Researcher: A protein surface that mixes greasy side chains with charged ones poses a chemical problem: a partner has to shield the former from water without stranding the latter. Our site is such a surface, on the helices of FliS, a flagellar secretion chaperone from Gammaproteobacteria.

The target sequence is: MYTKTGNSAYTAVSLDSQITGATPHQLIVLLYDGAINAMKRAEIYFQSGNIARRGEMISRAINIIDNGLRAGLDHEKGGKIAEELESLYDYISRTLLEANLNKSGEKLPHLIALMTGMAETWQAIAPQQKQVKHG

The starting minibinder, 87 residues long, is: MAKKYSQEELEKLIEELKKAAKSDDDEFAAIFLIALAIPFLYAVNQDLVKDEKGKKIIKEQAENYKEKNPGVSSSVFDLFDKWIDSL

Modeller: Every statement about binding here rests on a prediction, with structures and outcomes alike computed rather than measured. Each step makes substitutions in the binder and is compared with the best design so far.

Researcher: What comes of p.Met1Gly at the N-terminus, p.Gln7Ser in helix 1 and p.Gln46Leu in helix 2?

Modeller: Predicted affinity increases greatly, and all three are carried forward. The starting design has no reliable placement on FliS, whereas now Leu46 rests against target Asp74 and Lys77. Ser7 grazes target Lys80 and Ile81, and Gly1 makes no lasting contact. Leucine may suit the hydrocarbon stretch of the lysine, but the three effects cannot be separated.

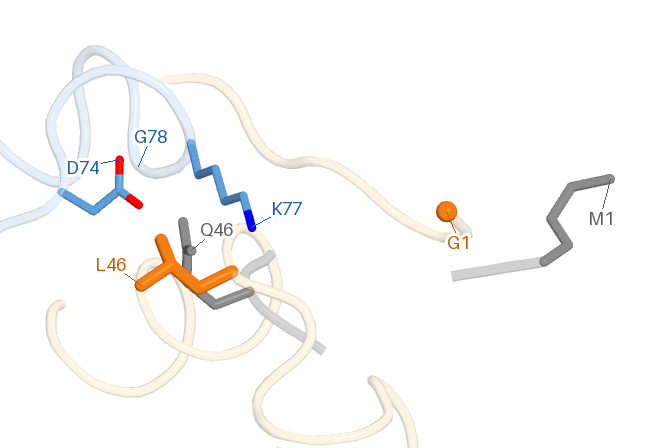
The substitutions p.Gln46Leu and p.Met1Gly, with old side chains gray, new ones orange, and target Asp74, Lys77 and Gly78 blue. These views use one predicted model apiece and draw its polar contacts as dashes; the description keeps to bonds found in a majority of the models.

Researcher: What about p.Ala35Glu, in helix 2?

Modeller: It underperforms badly in silico. Ala35 sits against target Met118, while glutamate meets target Leu114 instead. Binder Phe32 loses that leucine, and binder Gln61 loses its hydrogen bond to the backbone of target Gly117. A longer, charged side chain probably fits poorly in this nonpolar spot.

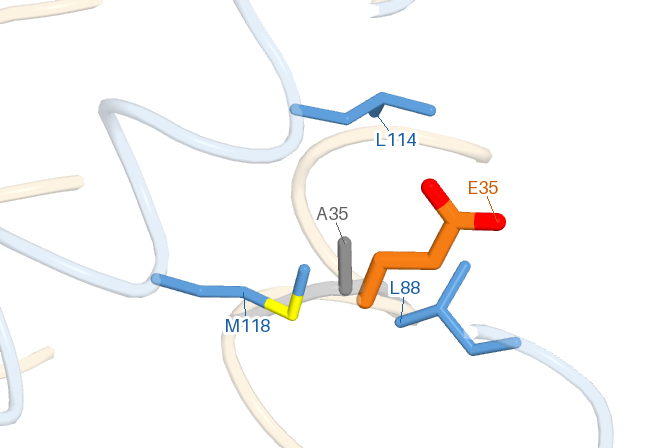
The substitution p.Ala35Glu, with target Leu88, Leu114 and Met118.

Researcher: And p.Ile38Thr, one turn along?

Modeller: By the model, this is far less likely to bind. Both residues touch target Glu84 and Leu85, so the contacts alone do not explain it. Smaller, more polar threonine may cover the leucine less well.

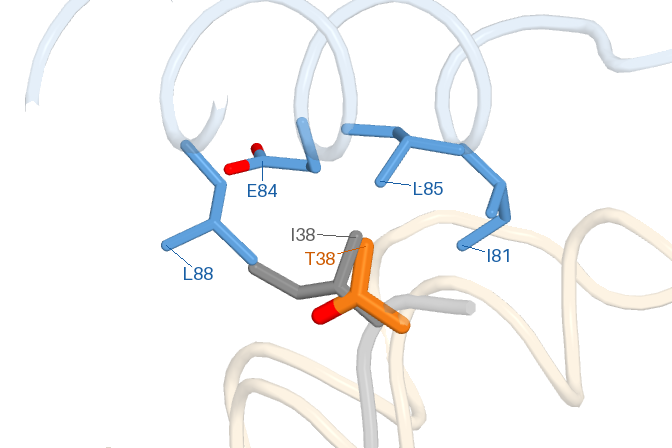
Target Ile81, Glu84, Leu85 and Leu88 around p.Ile38Thr.

Researcher: Suppose p.Tyr42Met and p.Leu46Gln in helix 2 come with p.Lys53Trp in helix 3?

Modeller: Predicted affinity decreases sharply. Tyr42 nestles among target Leu73, Gly78, Ala82, Leu85 and Trp122 and hydrogen-bonds to the backbone of target Asp74. Methionine lacks that bond and reaches only target Ile81 and Leu85. Gln46 loses the leucine's contacts, while Trp53, like the lysine, just brushes target Ala124 and Ile125. The losses at 42 and 46 are plausible causes, though neither is isolated.

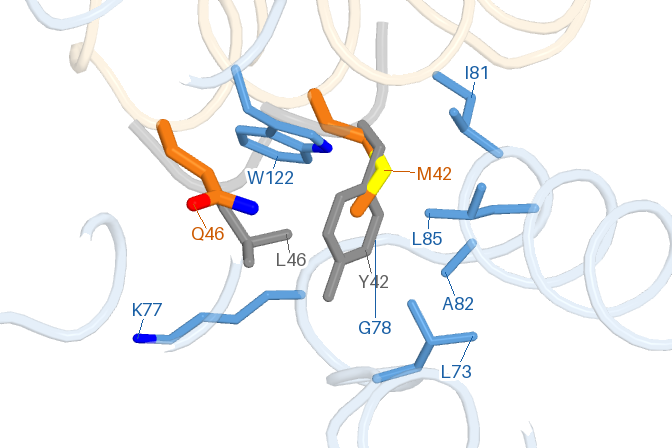
The substitutions p.Tyr42Met and p.Leu46Gln, with target Leu73, Lys77, Ile81, Leu85 and Trp122.

Researcher: How does p.Ser6Ala fare, in the loop before helix 1?

Modeller: Predicted affinity is essentially unchanged, so serine stays. Either residue only skims target Ile81, suggesting that the hydroxyl matters little.

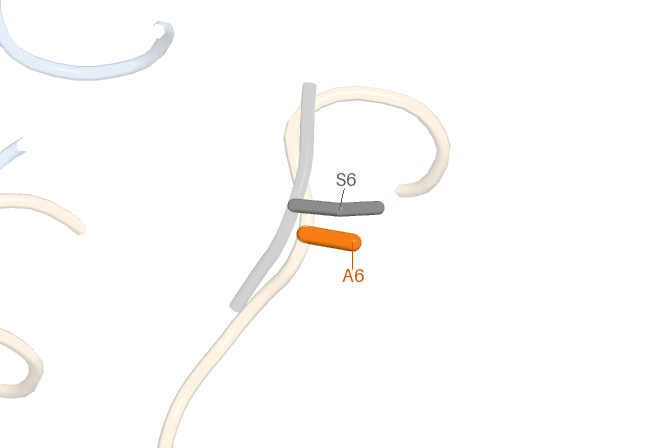
The substitution p.Ser6Ala, with no target residue near enough to draw.

Researcher: What of p.Ser7Trp in helix 1, p.Tyr42Leu in helix 2 and p.Leu48Tyr in the following loop?

Modeller: That design is much less likely to bind, by the model. It has no dependable docked position, so new contacts cannot be described. It gives up the Tyr42 ring and hydroxyl, along with the Leu48 side chain that lies against target Trp122, but any of the three substitutions could contribute.

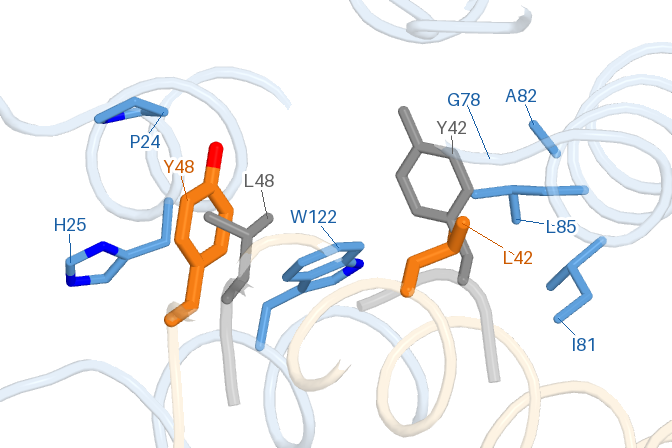
The substitutions p.Tyr42Leu and p.Leu48Tyr, with target His25, Ile81, Leu85 and Trp122.

Researcher: What does p.Leu41Gln do in helix 2?

Modeller: It underperforms by a wide margin in silico. Glutamine still touches target Ile81, but presumably an amide is a poorer partner than leucine for that hydrocarbon. Other contacts shift too: binder Tyr42 gains target Ile81, while binder Leu10 and Ile57 lose target Glu84 and Thr121, respectively.

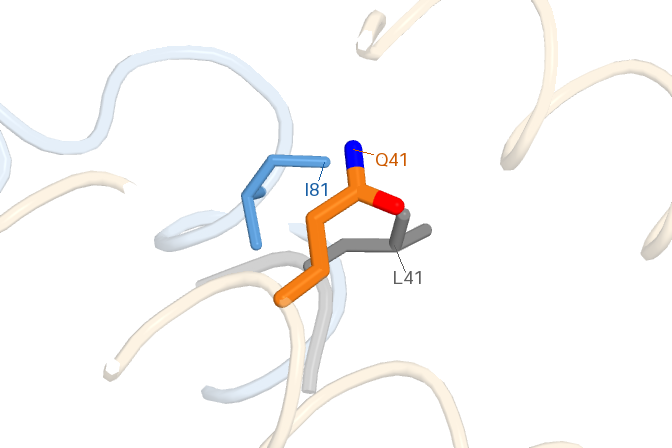
The substitution p.Leu41Gln beside target Ile81.

Researcher: And p.Pro39Ile, in the same helix?

Modeller: This outperforms the best design so far in silico and is kept. Proline contacts target Met118 and Trp122; isoleucine retains both and adds target Thr121. Binder Ile31 also gains target Tyr91, although some contacts go, including binder Gln61's hydrogen bond. Isoleucine may fill this hydrophobic space better, and restoring a backbone NH may steady the helix.

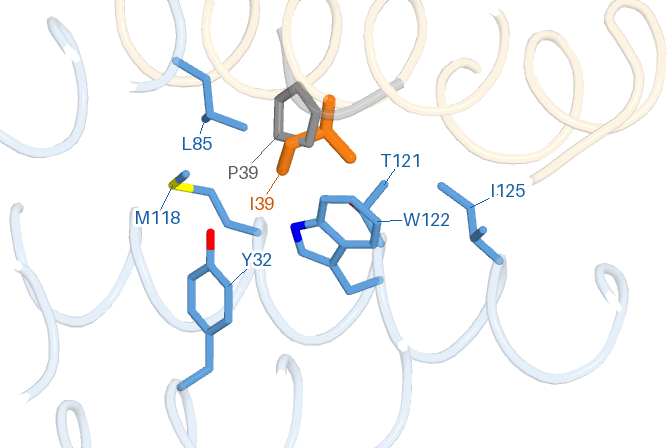
The substitution p.Pro39Ile, with target Tyr32, Leu85, Met118, Thr121, Trp122 and Ile125.

Researcher: How about p.Leu10Lys in helix 1, with p.Leu48Asn and p.Lys50Phe in the loop after helix 2?

Modeller: Predicted affinity decreases steeply, and the binder can no longer be placed with confidence. Beforehand, Leu10 lies against target Glu84 and Leu48 against target His25 and Trp122, while Lys50 has no stable partner. Making both leucines polar could harm the interface or the binder's fold, but the cause is unresolved.

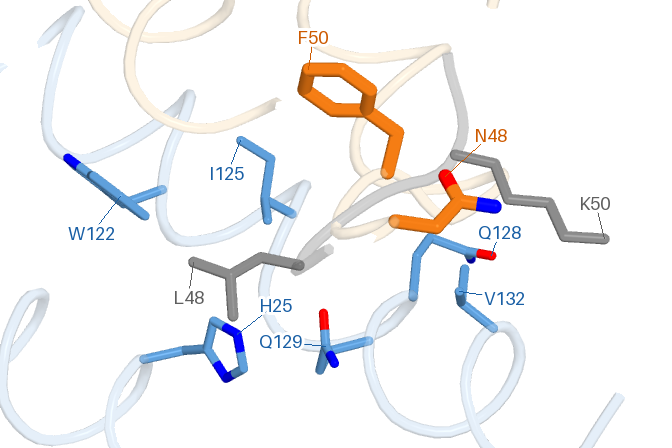
The substitutions p.Leu48Asn and p.Lys50Phe, overlaid on the earlier design's pose, with target His25, Trp122, Ile125 and Val132.

Researcher: What follows from p.Leu36Val and p.Leu41Met in helix 2, plus p.Val49Ile in the loop?

Modeller: The design performs about equally in silico and is not adopted. Position 36 stays marginal near target Thr121, Met41 keeps target Ile81, and Ile49 keeps target Ile125. Set beside the glutamine result, this suggests that position 41 needs nonpolar character more than an exact shape.

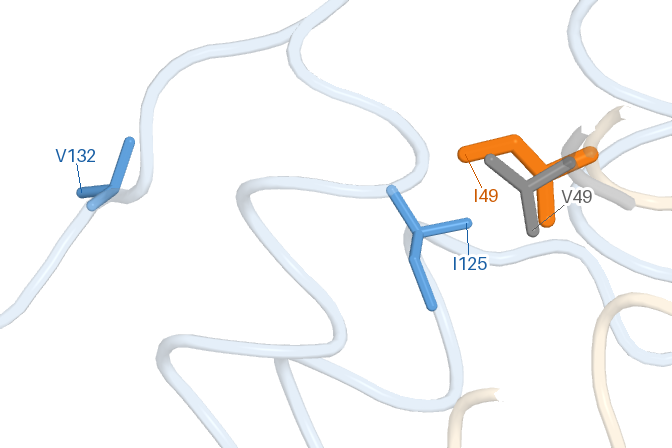
The substitution p.Val49Ile, with target Ile125 and Val132.

Researcher: And p.Lys50His, in that loop?

Modeller: By the model, it is about as likely to bind, and lysine stays. Neither side chain holds a contact with FliS, which probably explains the indifference.

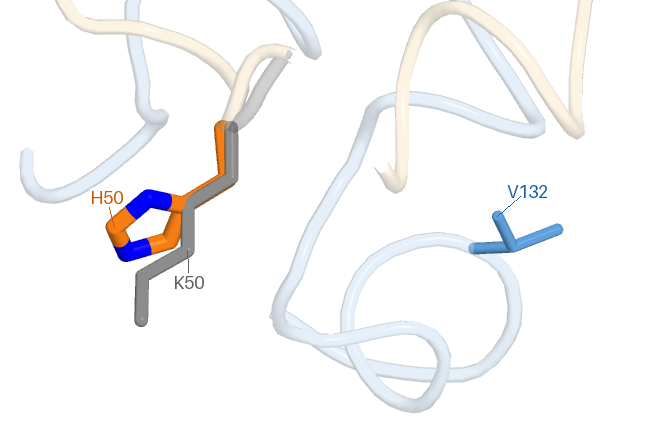
The substitution p.Lys50His, with target Val132.

Researcher: Take p.Ser7Gln, p.Ile31Val and p.Lys53Gln, in helices 1, 2 and 3. What happens?

Modeller: Predicted affinity holds level, and none is kept. Gln7 presses on target Lys80 and Glu84, hydrogen-bonding to the latter, where serine made only glancing contact. Val31 loses target Tyr91 and only grazes target Leu114, and Gln53 brushes target Gln128. Gains and losses may cancel, or each may be small.

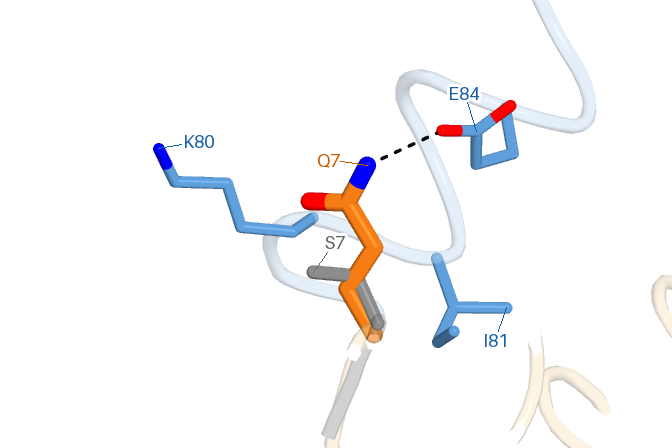
Target Lys80, Ile81 and Glu84 around p.Ser7Gln.

Researcher: What is the result of p.Ala35Ile, in helix 2?

Modeller: A large decrease in predicted affinity. Isoleucine meets target Leu88 and Leu114 instead of Met118. Binder Phe28 loses target His110, and binder Ile31 loses target Tyr91 and Leu114. Since charged and hydrophobic replacements both do poorly, size is the likely problem: extra bulk may push this end of the helix away.

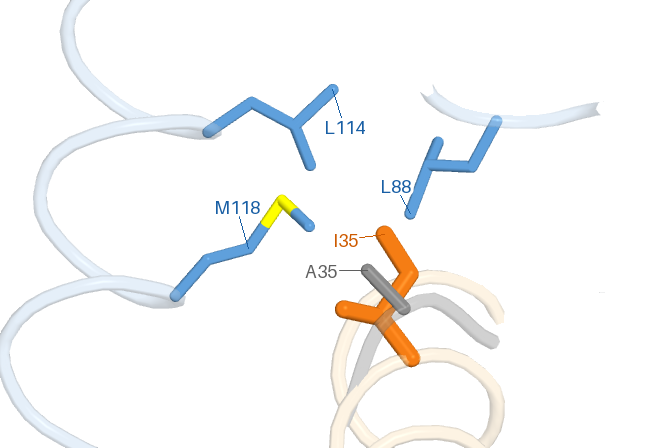
The substitution p.Ala35Ile, with target Leu88, Leu114 and Met118.

Researcher: And p.Asn45Ile, near the end of helix 2?

Modeller: It ties with the best design so far in silico, so asparagine stays. Light touches on target Lys77, Gly78 and Ile81 become firmer contact with Ile81 alone, apparently too small a gain to matter.

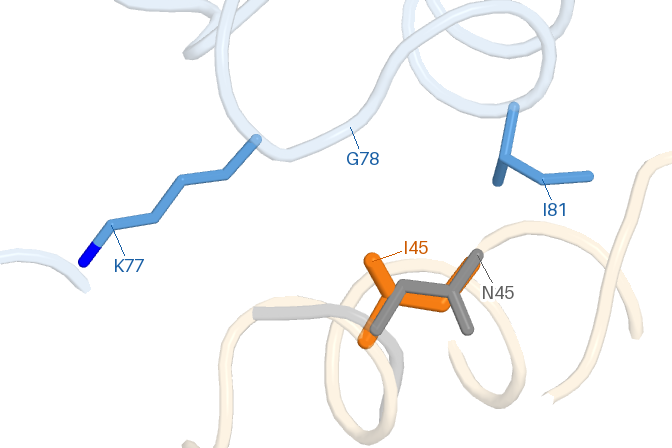
The substitution p.Asn45Ile, with target Lys77, Gly78 and Ile81.

Researcher: How do p.Phe28Pro and p.Ile39Tyr in helix 2 fare with p.Gln61Arg in helix 3?

Modeller: Together they underperform heavily in silico. Tyr39 hydrogen-bonds to target Tyr32 and Tyr89, keeps target Met118 and Trp122, and gains target Leu85 while losing Thr121. Pro28 still meets target His110, and Arg61 stays peripheral. These contacts do not explain the drop. Tyrosine might crowd the site, or proline disturb the helix, but this step cannot tell us.

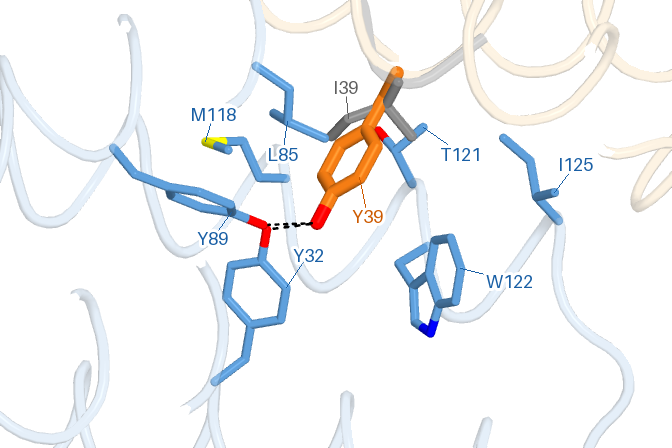
The substitution p.Ile39Tyr, with target Tyr32, Leu85, Tyr89, Met118 and Trp122.

Researcher: What about p.Ser7Val in helix 1, p.Lys50Leu in the loop and p.Ile57Phe in helix 3?

Modeller: This design is less likely to bind, by the model. Val7 settles against target Lys80, and Leu50 finds no steady partner. Ile57 covers target Thr121, Ala124 and Ile125, whereas phenylalanine misses the threonine. The flat ring may fit less well, though its effect is not isolated.

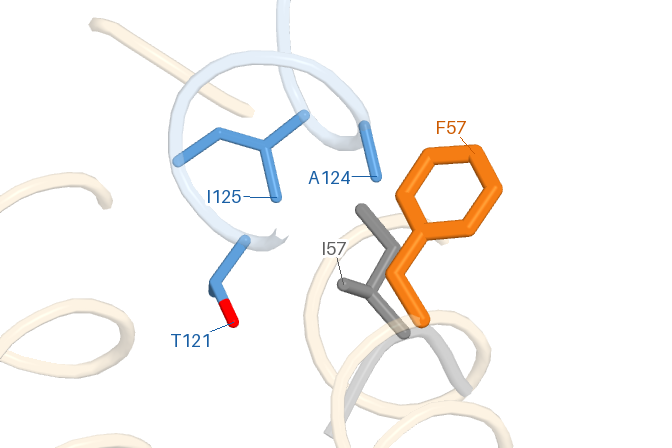
Target Thr121, Ala124 and Ile125 around p.Ile57Phe.

Researcher: What does p.Leu48Arg do in the loop?

Modeller: Predicted affinity hardly moves, and leucine stays. Arginine trades close contact with target His25 and Trp122 for light touches on target Pro24, Ile28, Trp122 and Ile125. Leucine's packing thus seems dispensable, which cautions against blaming its loss for the earlier combined results.

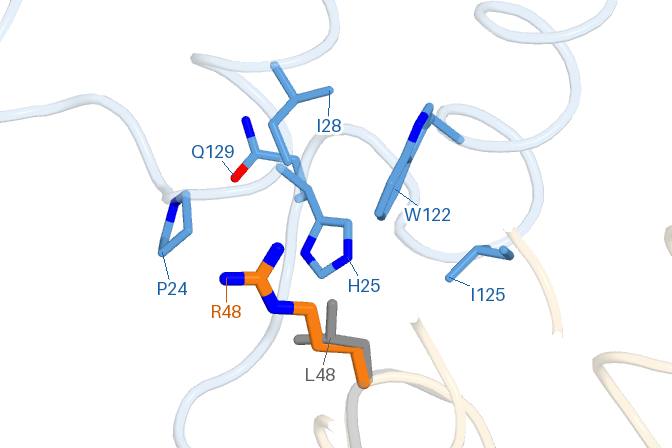
The substitution p.Leu48Arg, with target Pro24, His25, Ile28, Trp122 and Ile125.

Researcher: And p.Leu48Met, at the same position?

Modeller: It roughly matches leucine in silico and is not carried forward. Methionine lies against the same target His25 and Trp122, as might be expected of a similarly sized nonpolar residue.

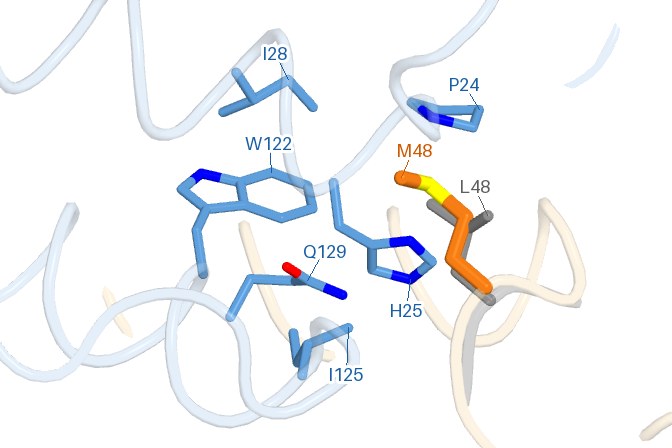
The substitution p.Leu48Met, with target Pro24, His25, Ile28, Trp122 and Ile125.

Researcher: How does p.Phe32Leu fare, in helix 2?

Modeller: There is no appreciable change in predicted affinity, so phenylalanine stays. Leucine keeps target Leu114 but loses target Gly117. Binder Ile31 loses target Tyr91, while binder Phe28 gains target Ala113 and Leu114, perhaps compensating.

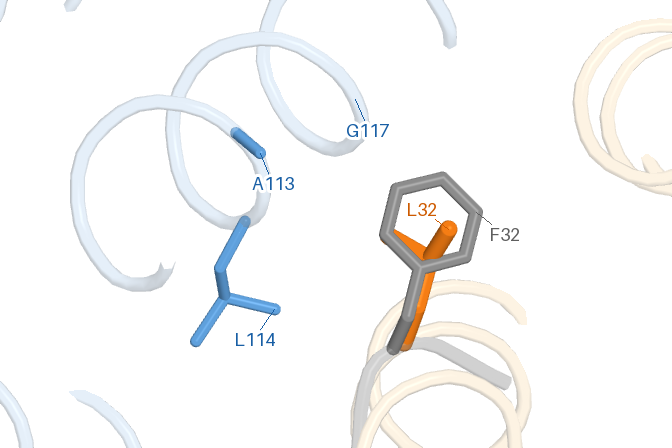
The substitution p.Phe32Leu, with target Ala113, Leu114 and Gly117.

Researcher: Which design comes out best overall?

Modeller: The one carrying p.Met1Gly, p.Gln7Ser, p.Pro39Ile and p.Gln46Leu. It has a confidently modelled interface and far outperforms the start in silico.

Its sequence is: GAKKYSSEELEKLIEELKKAAKSDDDEFAAIFLIALAIIFLYAVNLDLVKDEKGKKIIKEQAENYKEKNPGVSSSVFDLFDKWIDSL

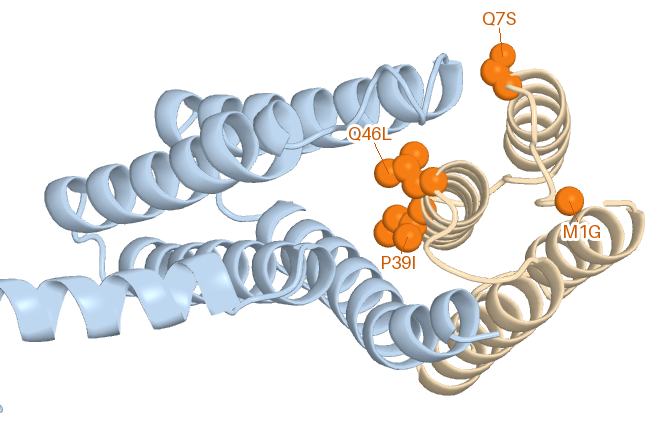
The whole final complex, with the target pale blue, the binder pale orange, and side chains that differ from the start as orange spheres.

Researcher: So what does this target want from a binder?

Modeller: The predictions favor a largely nonpolar face on helix 2, with each side chain sized to its place. Single substitutions give the clearest evidence: small Ala35 against target Met118, hydrophobic Ile38 over target Glu84, Leu85 and Leu88, isoleucine rather than proline at 39 against target Met118, Thr121 and Trp122, and a nonpolar residue at 41 on target Ile81.

Combined steps suggest, less firmly, keeping binder Tyr42 for its ring and its hydrogen bond to the target backbone, Leu46 against target Asp74 and Lys77, and Ile57 across target Thr121, Ala124 and Ile125. Binder positions 6, 32, 45, 48 and 50 each tolerate at least one alternative.

The predictions disfavor bulk at 35 and polar replacements at 38 or 41. They also give no reason to pursue hydrogen bonds for their own sake, since the designs that add them at 7 or 39 gain no predicted affinity.